A nanobody against an HTH LytTR-type domain

The starting design was a nanobody of 115 residues that lay with its CDR3 loop alongside a strand of its target, an HTH LytTR-type domain-containing protein from Spirosomataceae. All structures and binding effects here were predicted by a model, and none was measured in an experiment.

The target sequence was: MHKLRKNEPNEIIYLKADSNYTIFEFTNGEKDISGFTLKHHQEKPELKGFLRVNRAYLLNPKYIDRIIKQDSTFDIRLSDGTKTKVSRRRLQTIIPRAEKYSLFG

The starting nanobody was: QVQLQESGGGLVQAGGSLRLSCAVSGIIFSAADMYWYRQAPGKQRELVAIIKVDGSTKYADSAKGRFTISRDNTKNTVYLQMDNLKPEDTAVYYCNAFVKIIEYWGQGTQVTVSS

Predicted complex (target, then binder):
């Protein structure tokens, strides 16, 4: 994948840690694989605004579909149907950013 | 915290009626769309009825003409009136609230319809 991508972050749904690699999941169904850690990518300026929701996932808040609370647990559902867990503590940061993209407004 | 507490379930003979209630706390109830779902043993959870903030309603085909969803914003409660019950209505019934971006679930109440 050759890169001249001013708007590539807008096409990323999430980054996922997978063993020694980071997987990028794109809106068009394509994937990319990086040999760098999720933390390494999290610190890049072009991914500023992405939200680390657990050890495995760095999410683009644009693609958070909803937050599902059942009992004492929270799941985030993404636009592609992917679900991942999130702690109550991290929700305070996530909710306001996800609301910017909701159908509410 | 947010709680959705269903009640009014039980055992009823076919042709009978039940009224389910869901008392809601911890959210602004008047700003929530409210839903009833049900799940029979071995089946997927399915939508039964919706009542939106504006009072408009929608029903699954299996519920039309027999079930009525309503809400009382002064009591923070949503209701499901179930008439002409059939054995196939046997399920755990769940209250669900959607407000802003967050979806909340109740624990469920069992409805059993005997023939």
């Amino acid at each position: 994948m050759h890169k001249l991508r001013k708007n590539e972050p807008n096409e990323i749904i999430y980054l996922k840690a997978d063993s020694n690699y980071t997987i990028f999941e794109f809106t068009n169904g394509e994937k990319d694989i990086s040999g760098f850690t999720l933390k390494h990518h999290q610190e890049k300026p072009e991914l500023k605004g992405f939200l680390r929701v657990n050890r495995a996932y760095l999410l683009n808040p644009k693609y958070i579909d909803r937050i599902i609370k059942q009992d004492s647990t929270f799941d985030i559902r993404l636009s592609d149907g992917t679900k991942t867990k999130v702690s109550r503590r991290r929700l305070q940061t996530i909710i306001p950013r996800a609301e910017k993209y909701s159908l509410f407004g | 915290q947010v709680q959705l507490q269903e009640s009014g379930g039980g055992l009823v003979q076919a042709g009978g009626s039940l009224r389910l209630s869901c008392a809601v706390s911890g959210i602004i109830f008047s700003a929530a769309d409210m839903y009833w779902y049900r799940q029979a043993p071995g089946k997927q959870r399915e939508l039964v009825a919706i009542i939106k903030v504006d009072g408009s309603t929608k029903y699954a085909d299996s519920a039309k003409g027999r079930f009525t969803i309503s809400r009382d914003n002064t009591k923070n409660t949503v209701y499901l009136q179930m008439d002409n019950l059939k054995p196939e209505d046997t399920a755990v019934y769940y209250c669900n609230a959607f407000v802003k971006i967050i979806e909340y679930w109740g624990q469920g109440t069992q409805v059993t319809v005997s023939s």

Residues are numbered sequentially along each chain, without an antibody numbering scheme. The binder's Ile101, Glu103 and Trp105 paired backbone to backbone with target Ile67 and Lys69, much as neighbouring strands do in a sheet. Binder Glu103 also formed a salt bridge with target Arg66, while binder Lys100, Ile101 and Ile102 rested against a helix bearing target Ile95, Ala98 and Glu99. A script chose the mutations, applying each trial to the best design so far, the current lead.

The first trial was F98I, and for this variant predicted binding improved. Binder Phe98, in CDR3, had rested against target Arg66, and isoleucine did the same. A smaller, branched side chain may have fitted better there, though the contacts did not show why. F98I was carried forward.

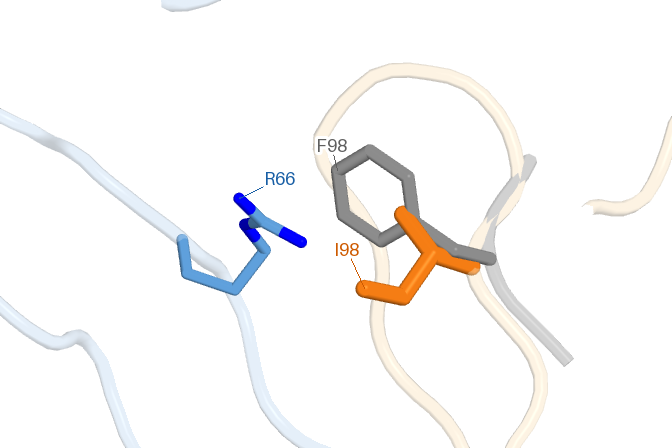
F98I beside target Arg66, with the old side chain in gray, the new one in orange and the target in blue. Dashes in these pictures mark polar contacts in a single prediction; only those that persist from model to model count as bonds in the text.

With D33R+Y104V, modelled binding improved. Binder position 33, in CDR1, had no steady contact as either aspartate or arginine. In CDR3, valine took over the tyrosine's contact with target Lys69. Elsewhere, binder Val2 gained a backbone hydrogen bond to that lysine, and binder Ile102 settled against target Ile67. Neither mutation could be credited alone, and both joined the current lead.

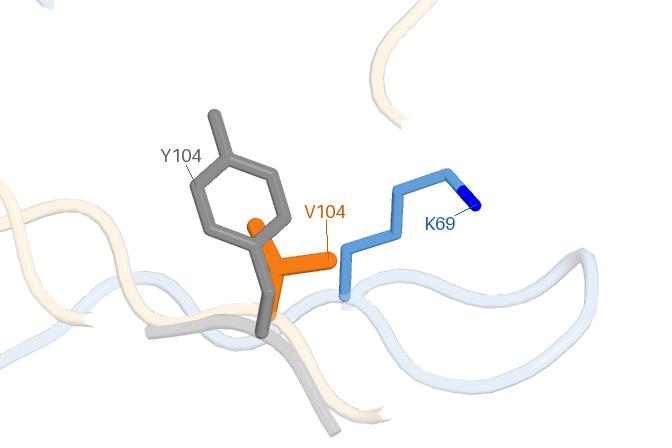
Y104V beside target Lys69.

Computed binding by the I101L variant trailed that of the current lead. Leucine kept the backbone hydrogen bond with target Ile67 and the contacts with target Ala98 and Glu99, but no longer packed against Ile67. The two side chains differ only in where they branch, so shape probably mattered here as well as hydrophobicity.

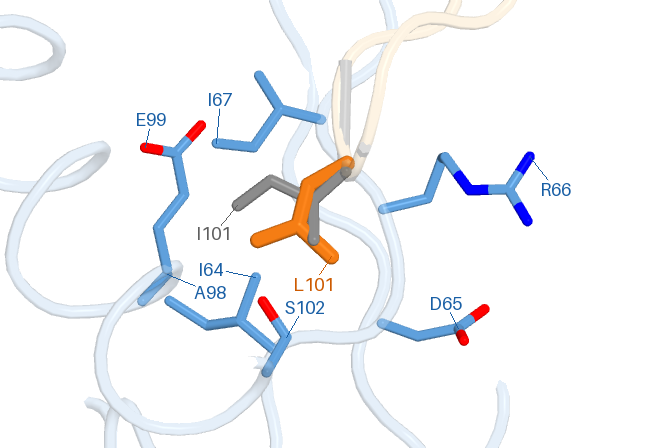
I101L among target Ile67, Ala98, Glu99 and their neighbours.

Against the target, the I98F form was predicted to perform worse than the current lead. The restored phenylalanine still lay on target Arg66, but binder Ile102 lost its contact with target Ile67. Isoleucine had now been preferred at position 98 in two backgrounds, and it stayed.

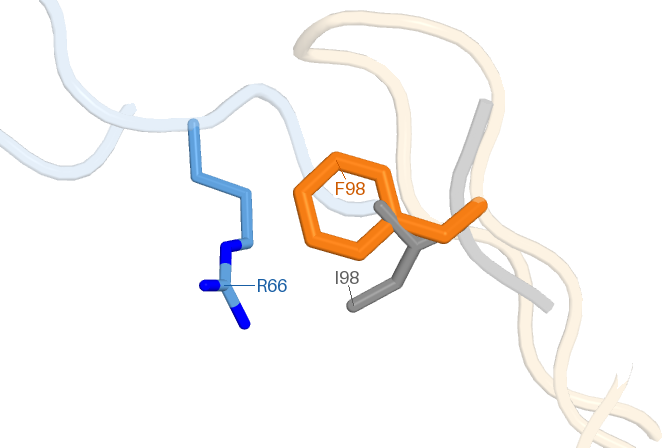
I98F next to target Arg66.

Next came K100F, and the model's verdict was a loss. Binder Lys100 had only grazed target Arg66, Glu99 and Phe104, whereas phenylalanine leaned on target Leu103. The new hydrophobic contact apparently did not make up for the added bulk or the lost charge in this part of CDR3.

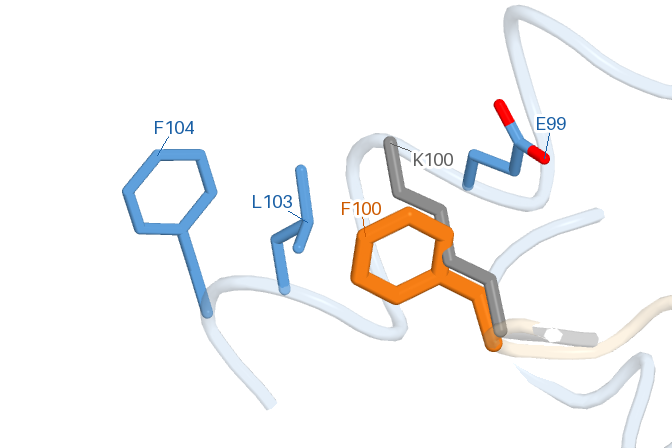
K100F with target Glu99, Leu103 and Phe104.

Per the model, binding after I101M+I102L+E103D fell far below that of the current lead. Methionine preserved the contacts of binder Ile101. Leucine only brushed target Ile67, where binder Ile102 had packed against both Ile67 and Ile95. Aspartate kept the backbone pairing but lost the salt bridge to target Arg66, plausibly because it is one carbon shorter than glutamate. Each mutation looked conservative, and their shares of the loss could not be separated.

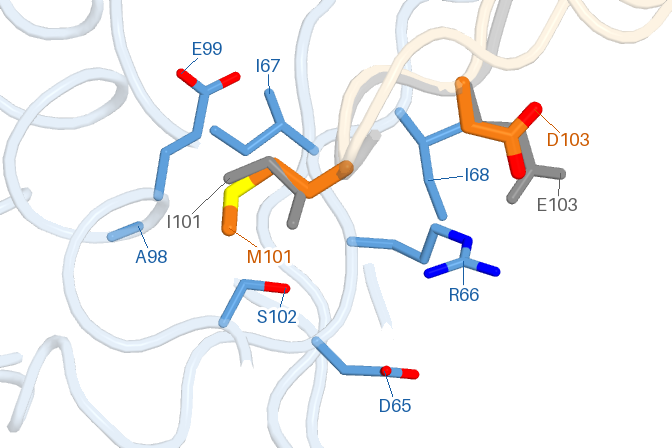
I101M+E103D with target residues including Arg66, Ile67, Ile68 and Glu99.

For the I28T+K58D+G100 position change K100G, that is, I28T+K58D+K100G, predicted binding improved. In CDR1, binder Ile28 had made no lasting contact, but threonine hydrogen bonded to target Glu99 through both backbone and side chain, a hydroxyl being a natural partner for a carboxylate. Binder position 58, in CDR2, stayed out of contact, and Gly100 only skimmed target Arg66 and Ser102.

The surrounding contacts rearranged. Binder Val2 traded its hydrogen bond for packing against target Lys69 and Phe74, binder Val99 met target Glu99, and binder Ile101 gave up its packing on target Ile67 and Glu99. Glycine may have let the loops settle differently, but this trial isolated no single cause. All three mutations entered the current lead.

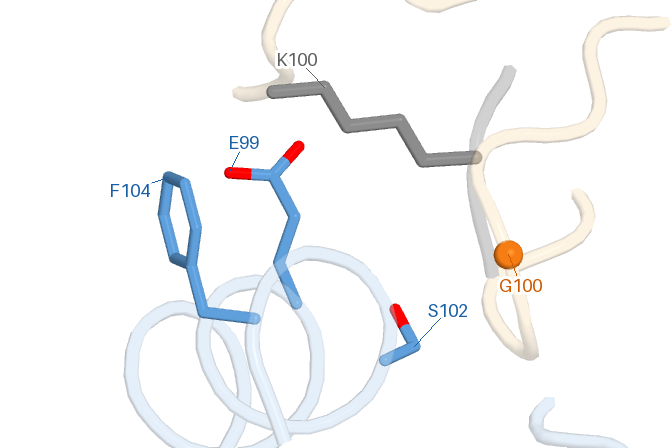
K100G near target Glu99, Ser102 and Phe104.

With E103N, modelled binding worsened sharply. Binder Glu103 had lain against target Arg66 and Ile68, formed the salt bridge and paired with the target's backbone. With asparagine, the model could not place the nanobody reliably. This single mutation showed how much depended on the glutamate, probably because a shorter, neutral side chain could not replace its reach and charge.

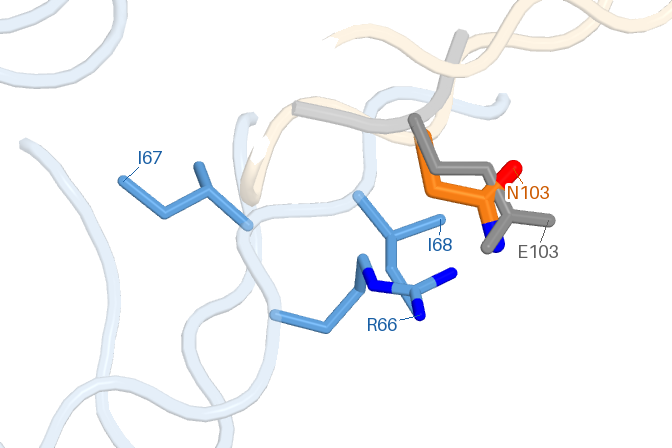
E103N laid onto the earlier pose, with target Arg66, Ile67 and Ile68.

Predicted binding by the G100K variant fell short of the current lead. Lysine rested on target Glu99, and the older contacts of binder Val2 and Ile101 returned. In exchange, binder Thr28 lost its backbone hydrogen bond to target Glu99, and Val2 lost its packing on target Lys69 and Phe74. This reversal showed that glycine itself contributed, perhaps by leaving room for its neighbours.

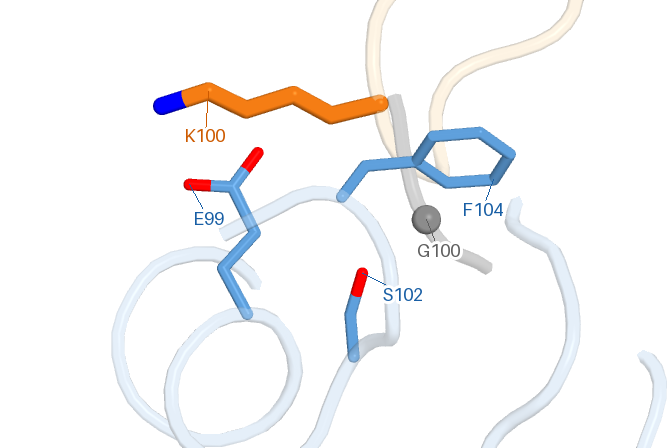
G100K near target Glu99, Ser102 and Phe104.

Against the target, the G100T+I102R form performed far worse than the current lead in the model. No dependable pose emerged, so there were no new contacts to read. Binder Ile102 had sat against target Ile67 and Glu99, and a long, charged arginine may have suited that partly hydrophobic site poorly. Threonine could also have restricted the loop where glycine had left it free.

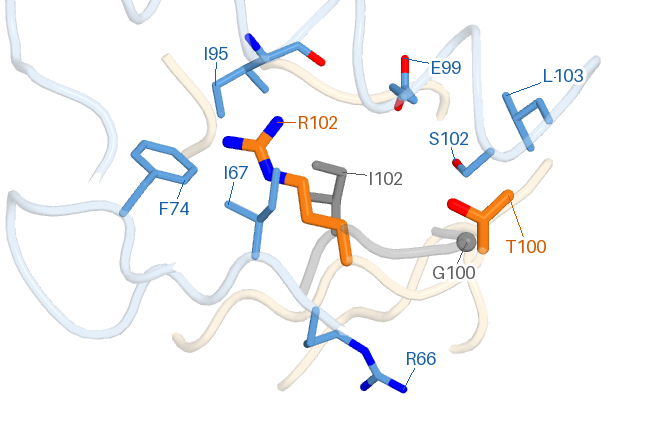
G100T+I102R laid onto the earlier pose, with target residues including Ile67, Phe74, Ile95 and Glu99.

The next trial was T28Y+G100R+I102F, and the computed verdict was a large loss. The pose shifted, with binder Arg100 against target Leu103 and binder Phe102 against target Ile67, Lys69 and Phe74. Tyrosine made none of the threonine's hydrogen bonds to target Glu99, binder Val99 came away from the helix, and binder Val2 left target Phe74. The larger side chains seemed to gain contacts at the expense of the existing fit.

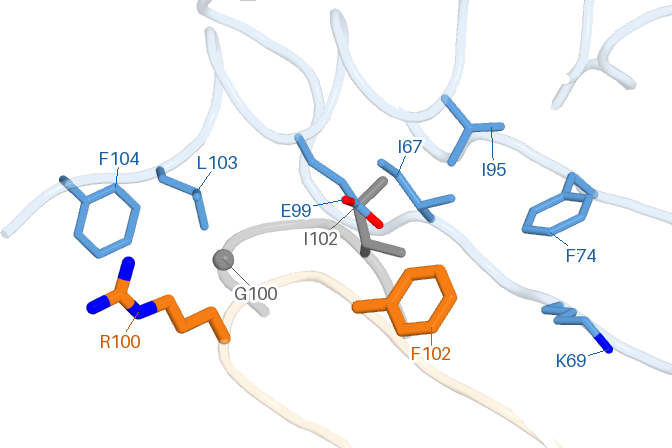
G100R+I102F with target residues including Ile67, Lys69, Phe74 and Leu103.

According to the model, binding after G100S+I101R+I102L moved steeply downward. Again the pose shifted. Binder Ser100 hydrogen bonded to the backbone of target Leu103, binder Arg101 to those of target Pro61 and Ile64, and binder Leu102 touched target Ile67 and Phe104. Meanwhile, binder Thr28 lost its hydrogen bonds to target Glu99. The new polar contacts apparently could not compensate for the arrangement they displaced.

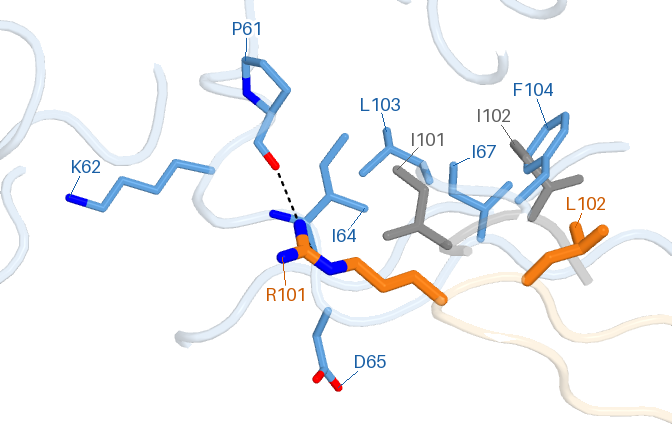
I101R+I102L with target residues including Pro61, Ile64, Ile67 and Phe104.

For the I27T variant, predicted binding deteriorated greatly. Binder Ile27, in CDR1, had only grazed target Glu99, and threonine made no steady contact, so direct contacts explained little. However, binder Thr28 lost its backbone hydrogen bond, and binder Val2 lost its packing on target Lys69 and Phe74. A hydrophobic residue at position 27 may have helped hold both in place.

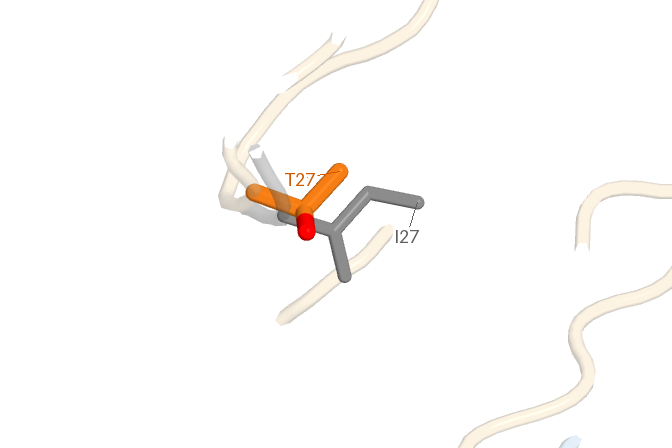
I27T with the old binder laid onto the new pose, and no target residue close enough to draw.

With I27L, computed binding held about level. Leucine brushed target Glu99 as isoleucine had. Binder Val2 lost its packing on target Lys69 but kept Phe74, and the hydrogen bonds of binder Thr28 survived. This fitted a supporting role that either aliphatic side chain could fill. The current lead kept Ile27.

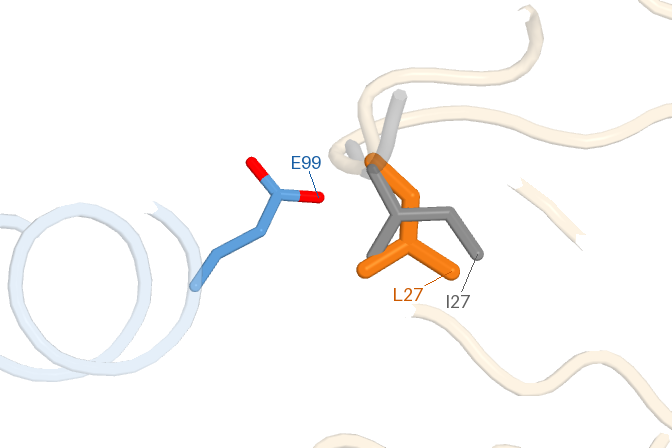
I27L beside target Glu99.

Modelled binding by the V99S+E103S+V104I variant lagged far behind the current lead, and its placement was uncertain. The serines removed both the valine that lay on target Glu99 and Leu103 and the glutamate that paired with target Arg66, while isoleucine enlarged the side chain beside target Lys69. Given the E103N result, losing the glutamate might have been enough, leaving the other mutations hard to judge.

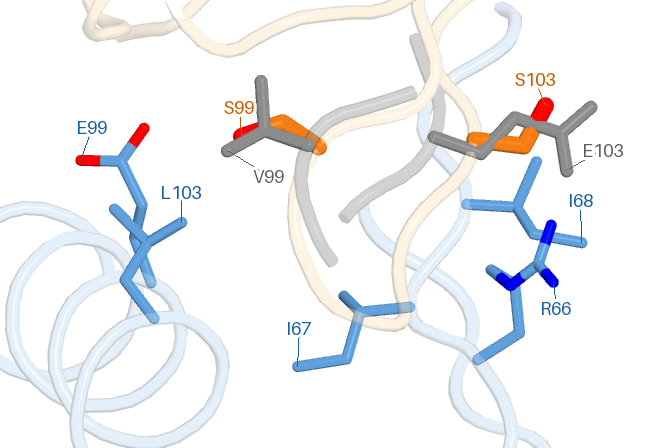
V99S+E103S laid onto the earlier pose, with target Arg66, Ile67, Ile68, Glu99 and Leu103.

Against the target, the I27Y+A31Y form was expected to perform far worse than the current lead. Binder Tyr27 gained a hydrogen bond to target Glu99, but Tyr31 lost the contact that alanine had made with target Leu103. The packing of binder Val2 and the backbone hydrogen bond of binder Thr28 also disappeared. Two aromatic rings were perhaps more than CDR1 could accommodate in its earlier position.

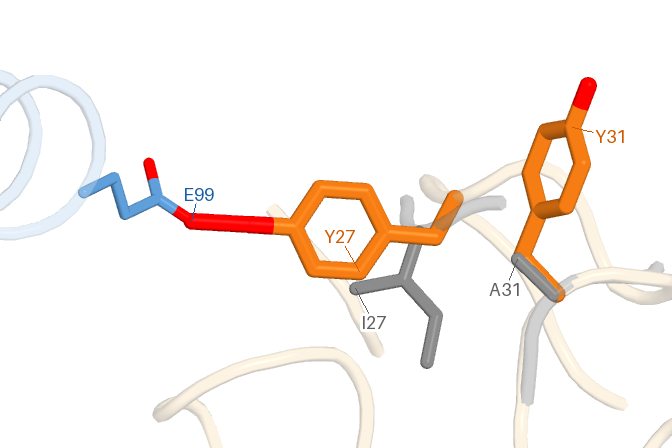
I27Y+A31Y near target Glu99, with the old binder laid onto the new pose.

Then came V99N+E103I, and the predicted verdict was a heavy loss. The model found no trustworthy pose. Isoleucine could offer no charge to target Arg66, and asparagine put a polar group where binder Val99 had met target Leu103. The missing salt bridge was again a likely cause, though either mutation could have contributed.

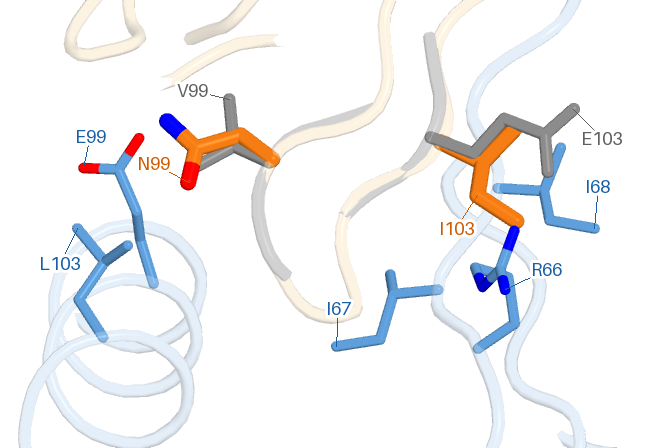
V99N+E103I laid onto the earlier pose, with target Arg66, Ile67, Ile68, Glu99 and Leu103.

Per the model, binding after I27H+G100N dropped far below that of the current lead. Histidine found no steady partner, and asparagine only skimmed target Glu99, Ser102 and Leu103. Binder Val2 lost its packing and binder Thr28 its backbone hydrogen bond. Both I27T and G100K had produced that pattern alone, so either position might have been responsible.

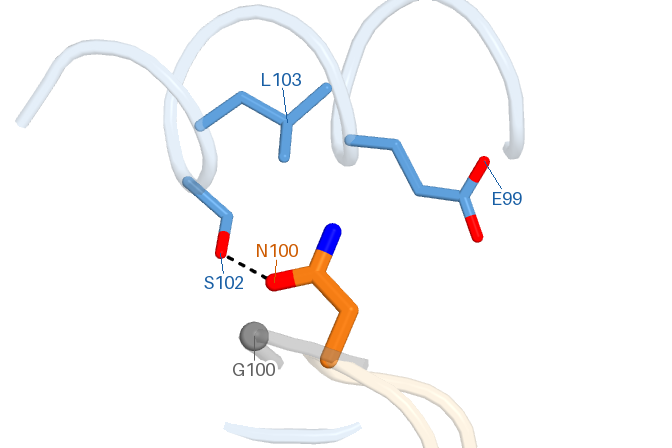
G100N near target Glu99, Ser102 and Leu103.

For the G100D+I101Y+I102R variant, computed binding deteriorated severely, and the nanobody could not be placed with confidence. Binder Ile101 had nestled against target Ile64 and Ser102, and binder Ile102 against target Ile67 and Glu99. An aromatic ring and two charges probably disrupted this compact stretch of CDR3, although their individual effects remained unknown.

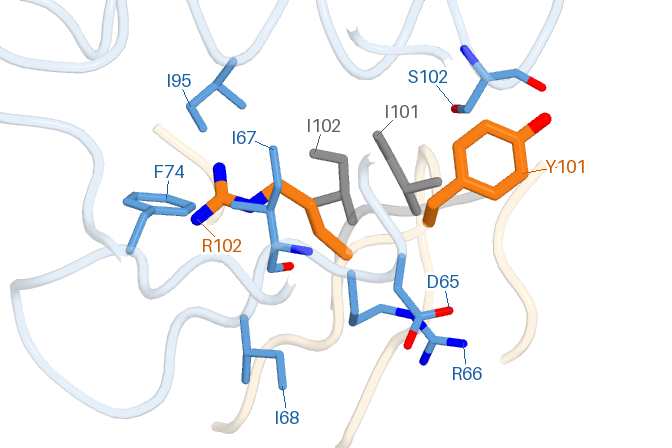
I101Y+I102R laid onto the earlier pose, with target residues including Ile67, Phe74, Ile95 and Ser102.

The best design overall was therefore the one from the seventh trial, carrying I28T+D33R+K58D+F98I+K100G+Y104V. Its predicted binding was far better than that of the starting design, and its interface was modelled with confidence.

Its sequence was: QVQLQESGGGLVQAGGSLRLSCAVSGITFSAARMYWYRQAPGKQRELVAIIKVDGSTDYADSAKGRFTISRDNTKNTVYLQMDNLKPEDTAVYYCNAIVGIIEVWGQGTQVTVSS

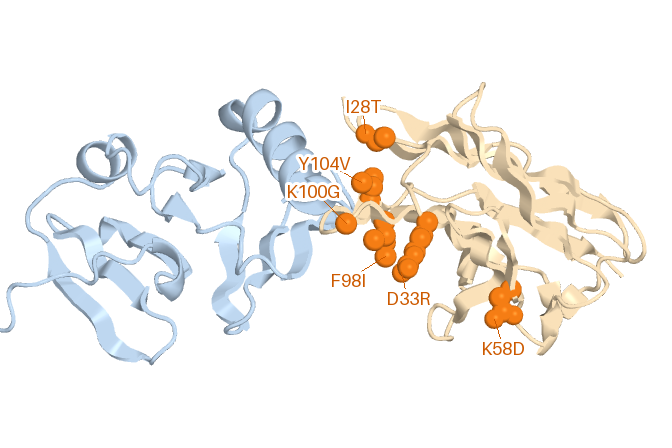
The whole final complex, with the target in pale blue, the binder in pale orange and the side chains that differ from the start as orange spheres.

Taken together, the predictions favored a binder whose residues 101, 103 and 105 paired their backbones with the target strand at Ile67 and Lys69. The clearest side-chain preference was for glutamate at binder position 103, within reach of target Arg66. Around it, the favored binder had branched hydrophobic residues: isoleucine at 98, 101 and 102, and valine at 2, 99 and 104, though only 98 and 101 of these were tested singly. Glycine suited position 100. In CDR1, the favored arrangement had isoleucine or leucine at 27, threonine at 28 to hydrogen bond with target Glu99, and a small alanine at 31 against target Leu103. Binder Arg33 and Asp58 were carried along with no separate evidence of benefit.

The changes to avoid, by these predictions, were shortening or neutralizing binder Glu103, putting a polar residue at 27, adding bulk at 98 or 100, and introducing charged or aromatic side chains at 101 and 102, the last seen only in combined mutations. The model favored compact side chains that let CDR3 lie along the target's strand while CDR1 stayed against its helix.